# Editing a minibinder against a Clostridium glyoxalase

The target is a glyoxalase from an unclassified Clostridium.

Target sequence: MKLRNVLIVVKDIEQSKKYYHDLFGLEMLLDNGENMILSEGLVLQEEECWKDFLQGDVLPRNNHSELYFEEAEIERFVDKLERLYPETEYVNPLTTHSWGQKVIRFYDLDGNLIEVGTPA

Starting binder: SKERLMRKLMRKFEKMTAFLAERTEEGRAQAKKVADEIASNLKGKDRKKFRNFFNNIYEAAKPATPEELDILLGGAQLIFSIMLTIAFQ

Computed backbone of the complex, before any changes:
Amino acid sequence: MKLRNVLIVVKDIEQSKKYYHDLFGLEMLLDNGENMILSEGLVLQEEECWKDFLQGDVLPRNNHSELYFEEAEIERFVDKLERLYPETEYVNPLTTHSWGQKVIRFYDLDGNLIEVGTPA
Amino acid sequence: SKERLMRKLMRKFEKMTAFLAERTEEGRAQAKKVADEIASNLKGKDRKKFRNFFNNIYEAAKPATPEELDILLGGAQLIFSIMLTIAFQ
């Protein structure tokens, strides 16, 4: 069994493409207009299309899932995040655990939950 | 039935991606033939959307590394299932 994709719902695919590239270096593998495949198997899905597909609503900031990224230079990452996306809504500020790992948790442009943490 | 046709088209799409995964000129030619078969079962805007979708996959697959291609084809399978569901709603 293999986890093939994680699909996240976004209002503006081009803005989210730039966001995930700027912050995490994800590259576009396929642009299909209403959806886009990025590296690592992250799929960006346009919100209105997704509501039509599900015949239901999309619930931002529902905290039911989290994308986790690993970054050794987390302070530089946070500086970049604040410079490029100063309106970022944080769930947790940069926090150092007692064992030395540093983590930060925030929402992307569309209320999808992200955590960035230093390697073990 | 619509369900039977949808299952047929999903199987054809899997076959198409398997041909692209071979990373050969022959595989790509076979994938194009299967894509034409899929398109022939779609109408109007759905056919045009599928042909554009296939063209994007076809061109992206050529320069892809084996790892990138695996990711691309996996995501394409998901996208096709969404596309097909909308087309037959």
């Amino acid at each position: 069994m293999k986890l093939r994709n994680v699909l996240i719902v976004v209002k503006d695919i081009e803005q989210s493409k730039k966001y995930y590239h700027d912050l995490f270096g994800l590259e576009m593998l396929l642009d299909n207009g209403e959806n886009m495949i990025l590296s690592e198997g992250l799929v960006l899905q346009e919100e209105e299309c997704w509501k039509d597909f599900l015949q239901g609503d999309v619930l931002p900031r529902n905290n039911h899932s989290e994308l986790y990224f690993e970054e050794a230079e987390i302070e530089r990452f946070v500086d970049k995040l604040e410079r490029l996306y100063p309106e970022t809504e944080y769930v947790n500020p940069l926090t150092t655990h007692s064992w030395g790992q540093k983590v930060i948790r925030f929402y992307d442009l569309d209320g999808n939950l992200i955590e960035v943490g230093t390697p073990a | 039935s619509k369900e039977r046709l949808m299952r047929k088209l999903m199987r054809k799409f899997e076959k198409m991606t398997a041909f692209l995964a071979e990373r050969t000129e022959e595989g790509r030619a076979q994938a194009k033939k299967v894509a034409d078969e899929i398109a022939s079962n779609l109408k109007g805007k759905d056919r045009k959307k599928f042909r554009n979708f296939f063209n994007n996959i076809y061109e992206a697959a050529k320069p892809a590394t084996p790892e990138e291609l695996d990711i691309l084809l996996g995501g394409a399978q998901l996208i096709f299932s969404i596309m097909l569901t909308i087309a037959f709603q």

Every structure and outcome here is a computer's prediction, not a laboratory measurement.

## 1. Is the interaction likely to be reinforced by L to K at binder position 78?

Prediction: No, likely left as is. In the binder's fourth helix, L78 packs against target N5, while lysine only grazes N5 and L7. Binder I71 also loses target E40, apparently at little cost. Leucine stays.

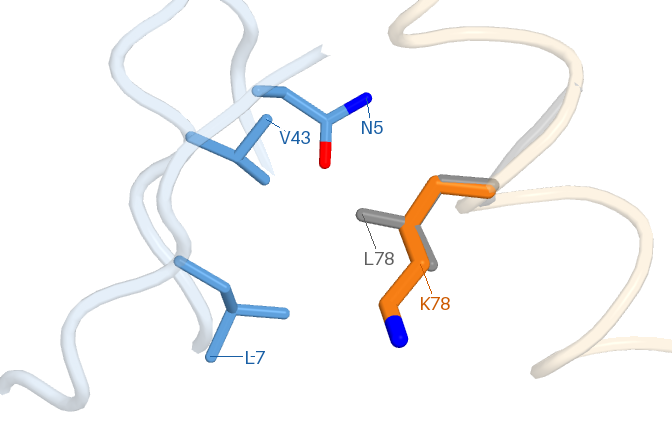
L to K at position 78 near target N5, L7 and V43, with the old side chain gray, the new one orange and target residues blue. Only one of the repeated predictions is pictured each time, with dashes for its possible hydrogen bonds; the text counts only contacts that most of the models share.

## 2. What is the expected binding outcome of L to M at position 72?

Prediction: Probably unchanged binding. Also in the fourth helix, L72 brushes target L29, L30 and I37. Methionine rests against L30, but this similarly greasy side chain offers no clear advantage and is not kept.

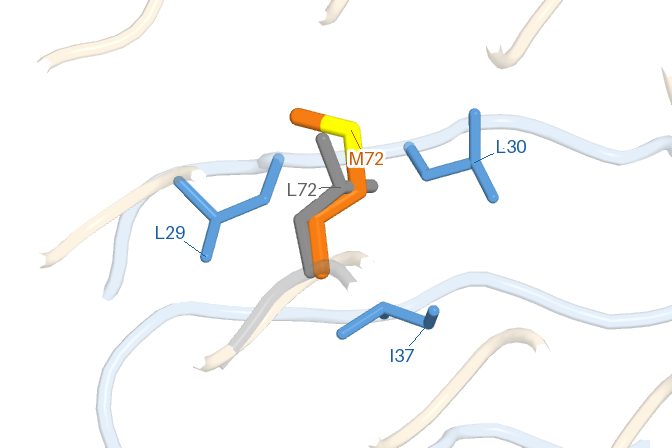
L to M at position 72, with target L29, L30 and I37.

## 3. Are L to R at position 72 and A to V at 76 bad news for binding?

Prediction: Yes, binding suffers. Both original residues lightly touch the hydrophobic patch around target I37, and the variant has no reliable placement. Charge or extra bulk may fit poorly there.

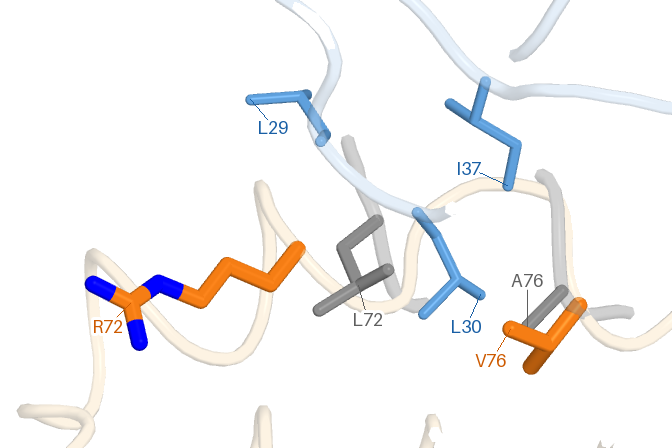
The edits at 72 and 76, with target L29, L30 and I37.

## 4. Is binding preserved, improved or reduced following I to F at position 57 and G to N at 74?

Prediction: Improved. In the third helix, F57 packs on target L30 as isoleucine did. Where glycine hardly reached target R4 and N5, N74 packs against R4 and hydrogen-bonds to it, adding a backbone bond to N5. Binder L72 gains target L29, while binder D70 loses its backbone bond to R4.

The new polar contacts plausibly help, though neither edit is tested alone. Both carry forward.

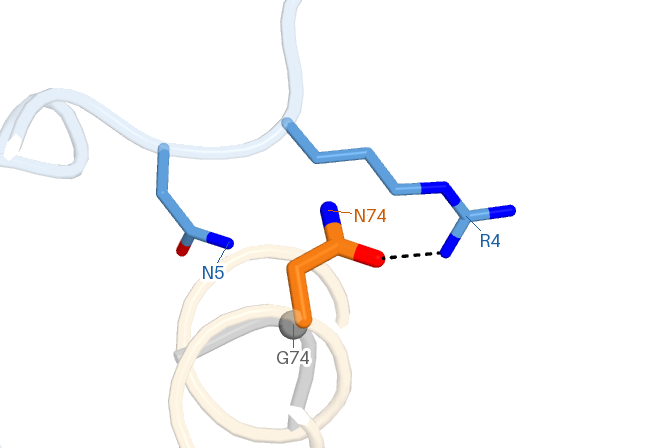
G to N at position 74, with target R4 and N5.

## 5. Is the interaction likely to be reinforced by N to Y at position 56, F to Y at 57 and D to A at 70?

Prediction: No, likely badly undermined. No dependable complex emerges. Binder N56 and F57 sat by target L30, where two tyrosines may be too bulky or polar. Binder D70 had no stable contact to lose.

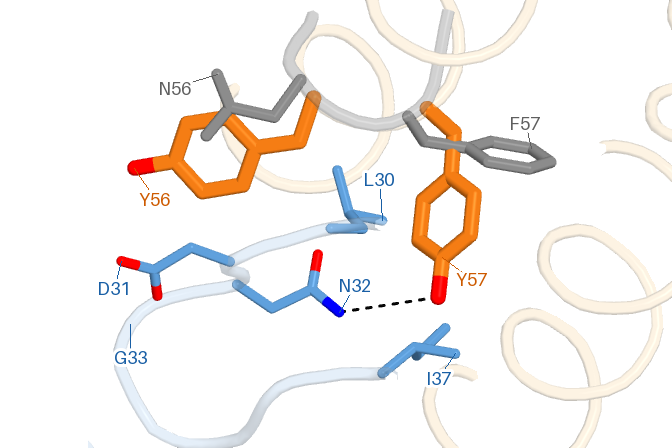
The tyrosine edits at 56 and 57, with target L30, D31 and N32.

## 6. What is the expected binding outcome of I to V at position 82 and I to Q at 86?

Prediction: Probably greatly diminished binding. Late in the fourth helix, both isoleucines cover target F53, and I82 also reaches target W50. The shorter valine loses W50, and polar glutamine leaves F53, suggesting these rings need hydrophobic cover. Binder L78 loses target N5, and binder Q89 its hydrogen bonds.

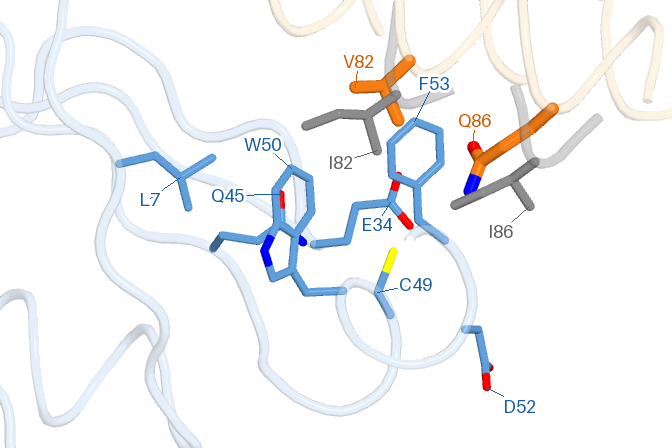
The edits at 82 and 86, with target W50 and F53.

## 7. Are K to R at position 49, I to F at 86 and Q to Y at 89 bad news for binding?

Prediction: Yes, binding suffers badly. Binder R49 keeps the salt bridge to target E34, and F86 extends its packing from target F53 to C49 and D52. At the binder's tail, however, tyrosine gives up glutamine's hydrogen bonds to target Q55 and the D52 backbone, a plausible cause.

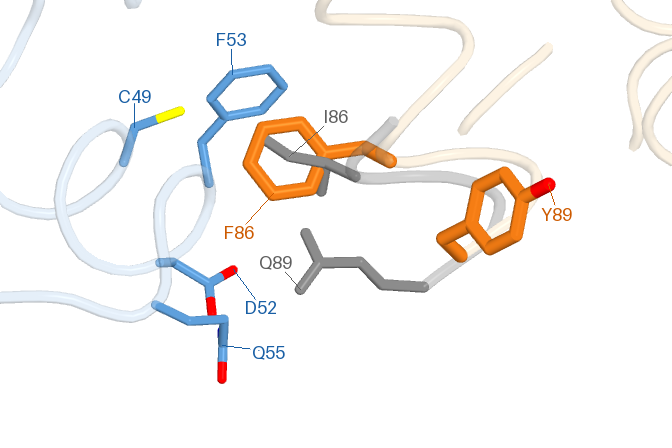
The edits at 86 and 89, with target C49, D52, F53 and Q55.

## 8. Is binding preserved, improved or reduced following K to H at position 49, F to R at 57 and L to K at 78?

Prediction: Sharply reduced, with no trustworthy binding arrangement. Lysine at 78 was tolerated earlier, so suspicion falls on the others. Mostly neutral histidine is a poor partner for target E34, and arginine brings charge to target L30.

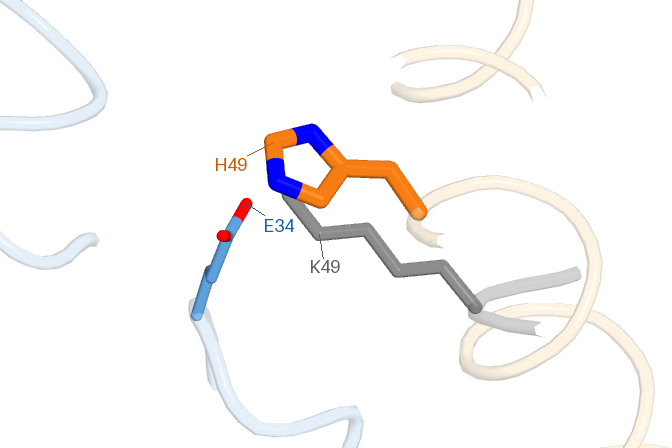
K to H at position 49, with target E34.

## 9. Is the interaction likely to be reinforced by L to F at position 78?

Prediction: No, likely undermined. Phenylalanine meets the same target residues as leucine, N5, L7 and V43, yet binder Q89 loses both hydrogen bonds. The rigid ring may shift the helix in a way flexible lysine does not.

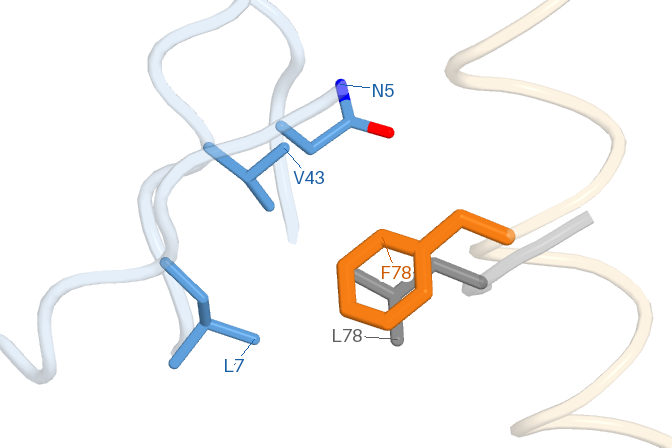
L to F at position 78, with target N5, L7 and V43.

## 10. What is the expected binding outcome of F to R at position 57, L to Y at 78 and I to Y at 82?

Prediction: Probably much weaker binding. The variant cannot be placed with confidence. It alters hydrophobic residues facing target L30, L7 and W50 all at once, so the blame cannot be divided.

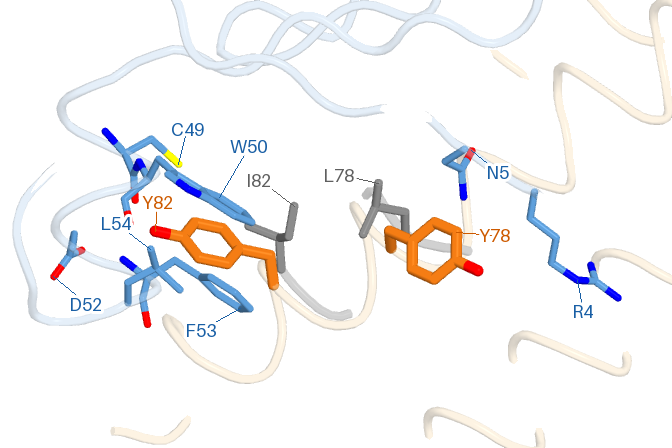
The tyrosine edits at 78 and 82, laid onto the earlier design's pose, with target N5, W50 and F53.

## 11. Are E to K at position 67, E to Q at 68 and L to Y at 73 bad news for binding?

Prediction: No, good news: binding rises. Early in the fourth helix, E67 had no lasting contact, whereas K67 forms a salt bridge with target E40. Binder Q68 still packs on target L29, and position 73 remains unengaged.

Removing negative charge near an acidic residue may explain the gain, though no edit is isolated. All three join the best design so far.

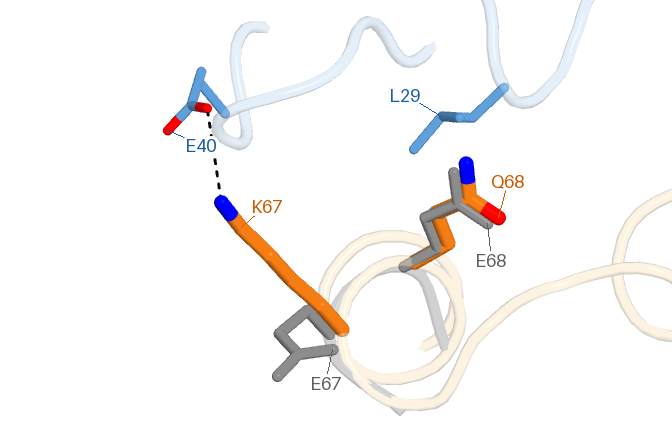
The edits at 67 and 68, with target L29 and E40.

## 12. Is binding preserved, improved or reduced following I to L at position 82?

Prediction: Reduced. Leucine still meets target W50 and F53, and new contacts appear with target R4, N32 and V43. But binder I86 loses target F53, and binder Q89 its bond to target Q55. Isoleucine's branching may seat this helix end better.

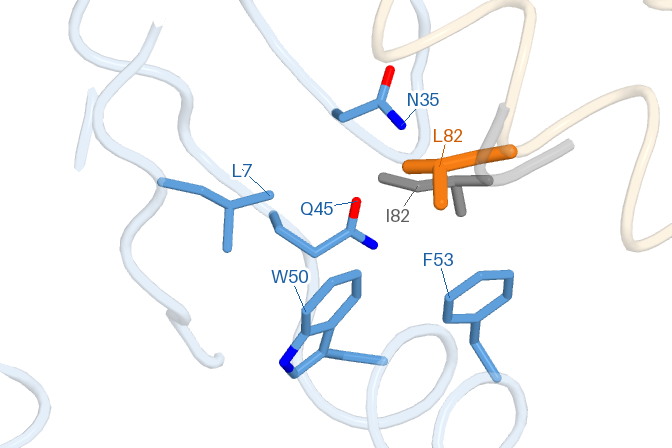
I to L at position 82, with target W50 and F53.

## 13. Is the interaction likely to be reinforced by I to L at position 71, N to S at 74 and L to F at 78?

Prediction: No, likely severely undermined. No convincing complex forms. Binder I71 lay against target L29 and E40, serine may be too short to replace N74's bond to target R4, and phenylalanine at 78 already fared poorly alone.

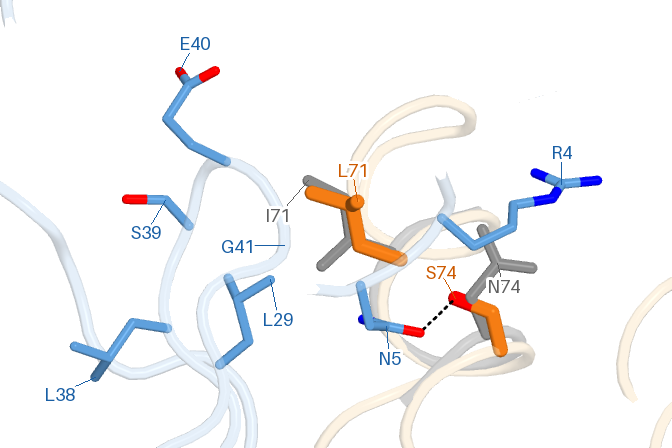
The edits at 71 and 74, with target R4, N5, L29 and E40.

## 14. What is the expected binding outcome of A to M at position 60, K to M at 67 and I to T at 86?

Prediction: Probably greatly diminished binding. Methionine at 60 firms up alanine's faint contact with target L29, but binder F57 loses target L30. Uncharged M67 drops the salt bridge to target E40, and the smaller T86 scarcely reaches target F53. These losses seem to outweigh the added packing.

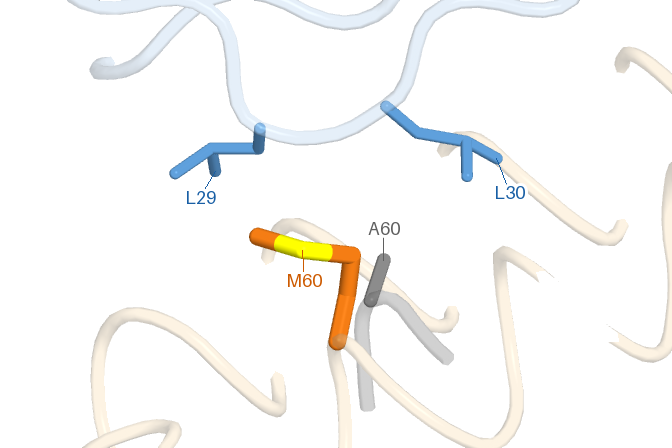
A to M at position 60, with target L29 and L30.

## 15. Is F to L at position 53 bad news for binding?

Prediction: No, very good news: binding rises sharply. The binder's own F53, in its third helix, packs on target L30 and N32, while leucine merely skims N32. Its neighbors gain: binder N56 and A60 now pack on L30, and N56 hydrogen-bonds to N32.

The smaller side chain may let the helix settle closer. This variant becomes the best design so far.

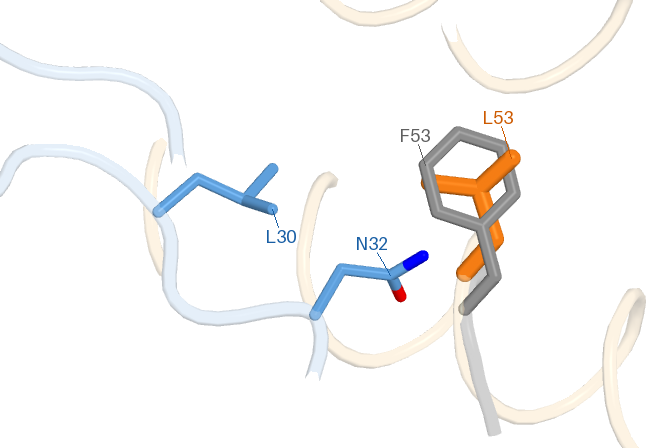
F to L at binder position 53, with target L30 and N32.

## 16. Is binding preserved, improved or reduced following I to V at position 71, N to Q at 74 and I to F at 82?

Prediction: Greatly reduced. Valine keeps target L29 but loses E40 and G41, and the longer glutamine misses the hydrogen bond to target R4. Binder F82 adds target L7, yet binder L78 loses it, and binder Q89 leaves target Q55. Side-chain length seems to matter along this helix.

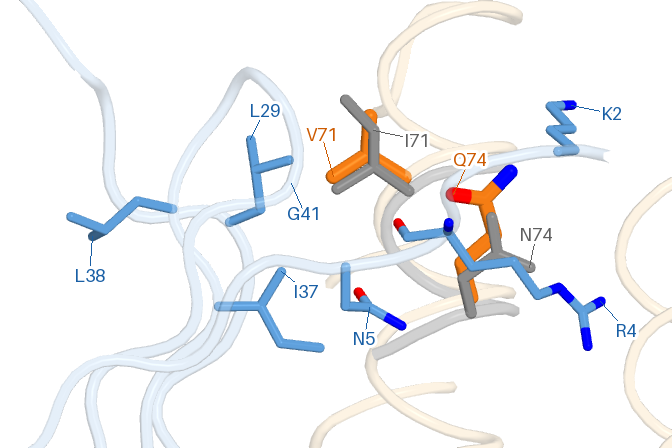
The edits at 71 and 74, with target R4, N5, L29 and G41.

## 17. Is the interaction likely to be reinforced by I to H at position 79 and Q to H at 89?

Prediction: No, likely undermined. Binder H79 keeps target N35 but trades hydrophobic I37 for N32. Binder H89 retains the bond to target D52's backbone but not to Q55. Binder N56, F57 and A60 all lose their packing on target L30, which may matter most.

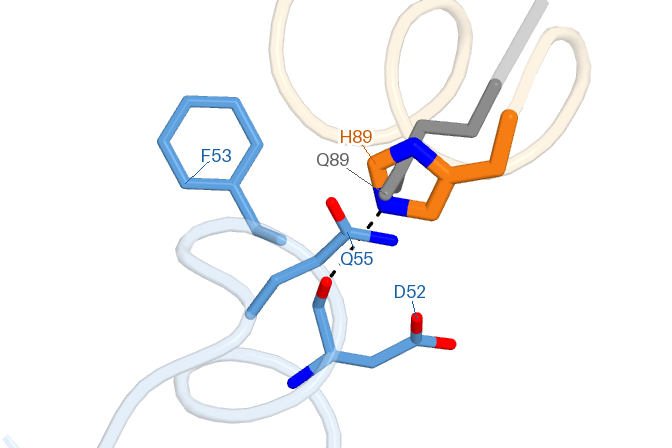
Q to H at position 89, with target D52, F53 and Q55.

## What this target wants

The best design overall is variant 15, predicted to bind far better than the start. It carries L53, F57, K67, Q68, Y73 and N74.

Final binder: SKERLMRKLMRKFEKMTAFLAERTEEGRAQAKKVADEIASNLKGKDRKKFRNLFNNFYEAAKPATPKQLDILYNGAQLIFSIMLTIAFQ

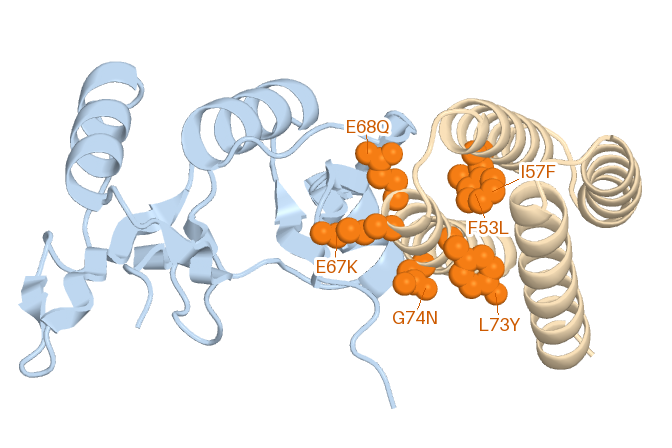
The final complex, with the target pale blue, the binder pale orange and side chains that differ from the start as orange spheres.

The predictions favor hydrophobic cover for target L29 and L30 from binder F57, A60, I71 and L72, with leucine rather than phenylalanine at binder position 53. Further along, they favor aliphatic side chains: binder L78 on target N5 and L7, I79 on target I37, I82 on target W50 and F53, and I86 on that same F53.

Around this core, they favor positive charges at binder 49 and 67 for target E34 and E40. Amides supply the hydrogen bonds: binder N56 to target D31 and N32, N74 to target R4 and N5, and Q89 to target D52 and Q55.

They disfavor a ring at binder 78 and even leucine at 82. On the less certain evidence of combined edits, they also argue against arginine at 57 or 72, polar residues at 86, and replacing N74 or Q89.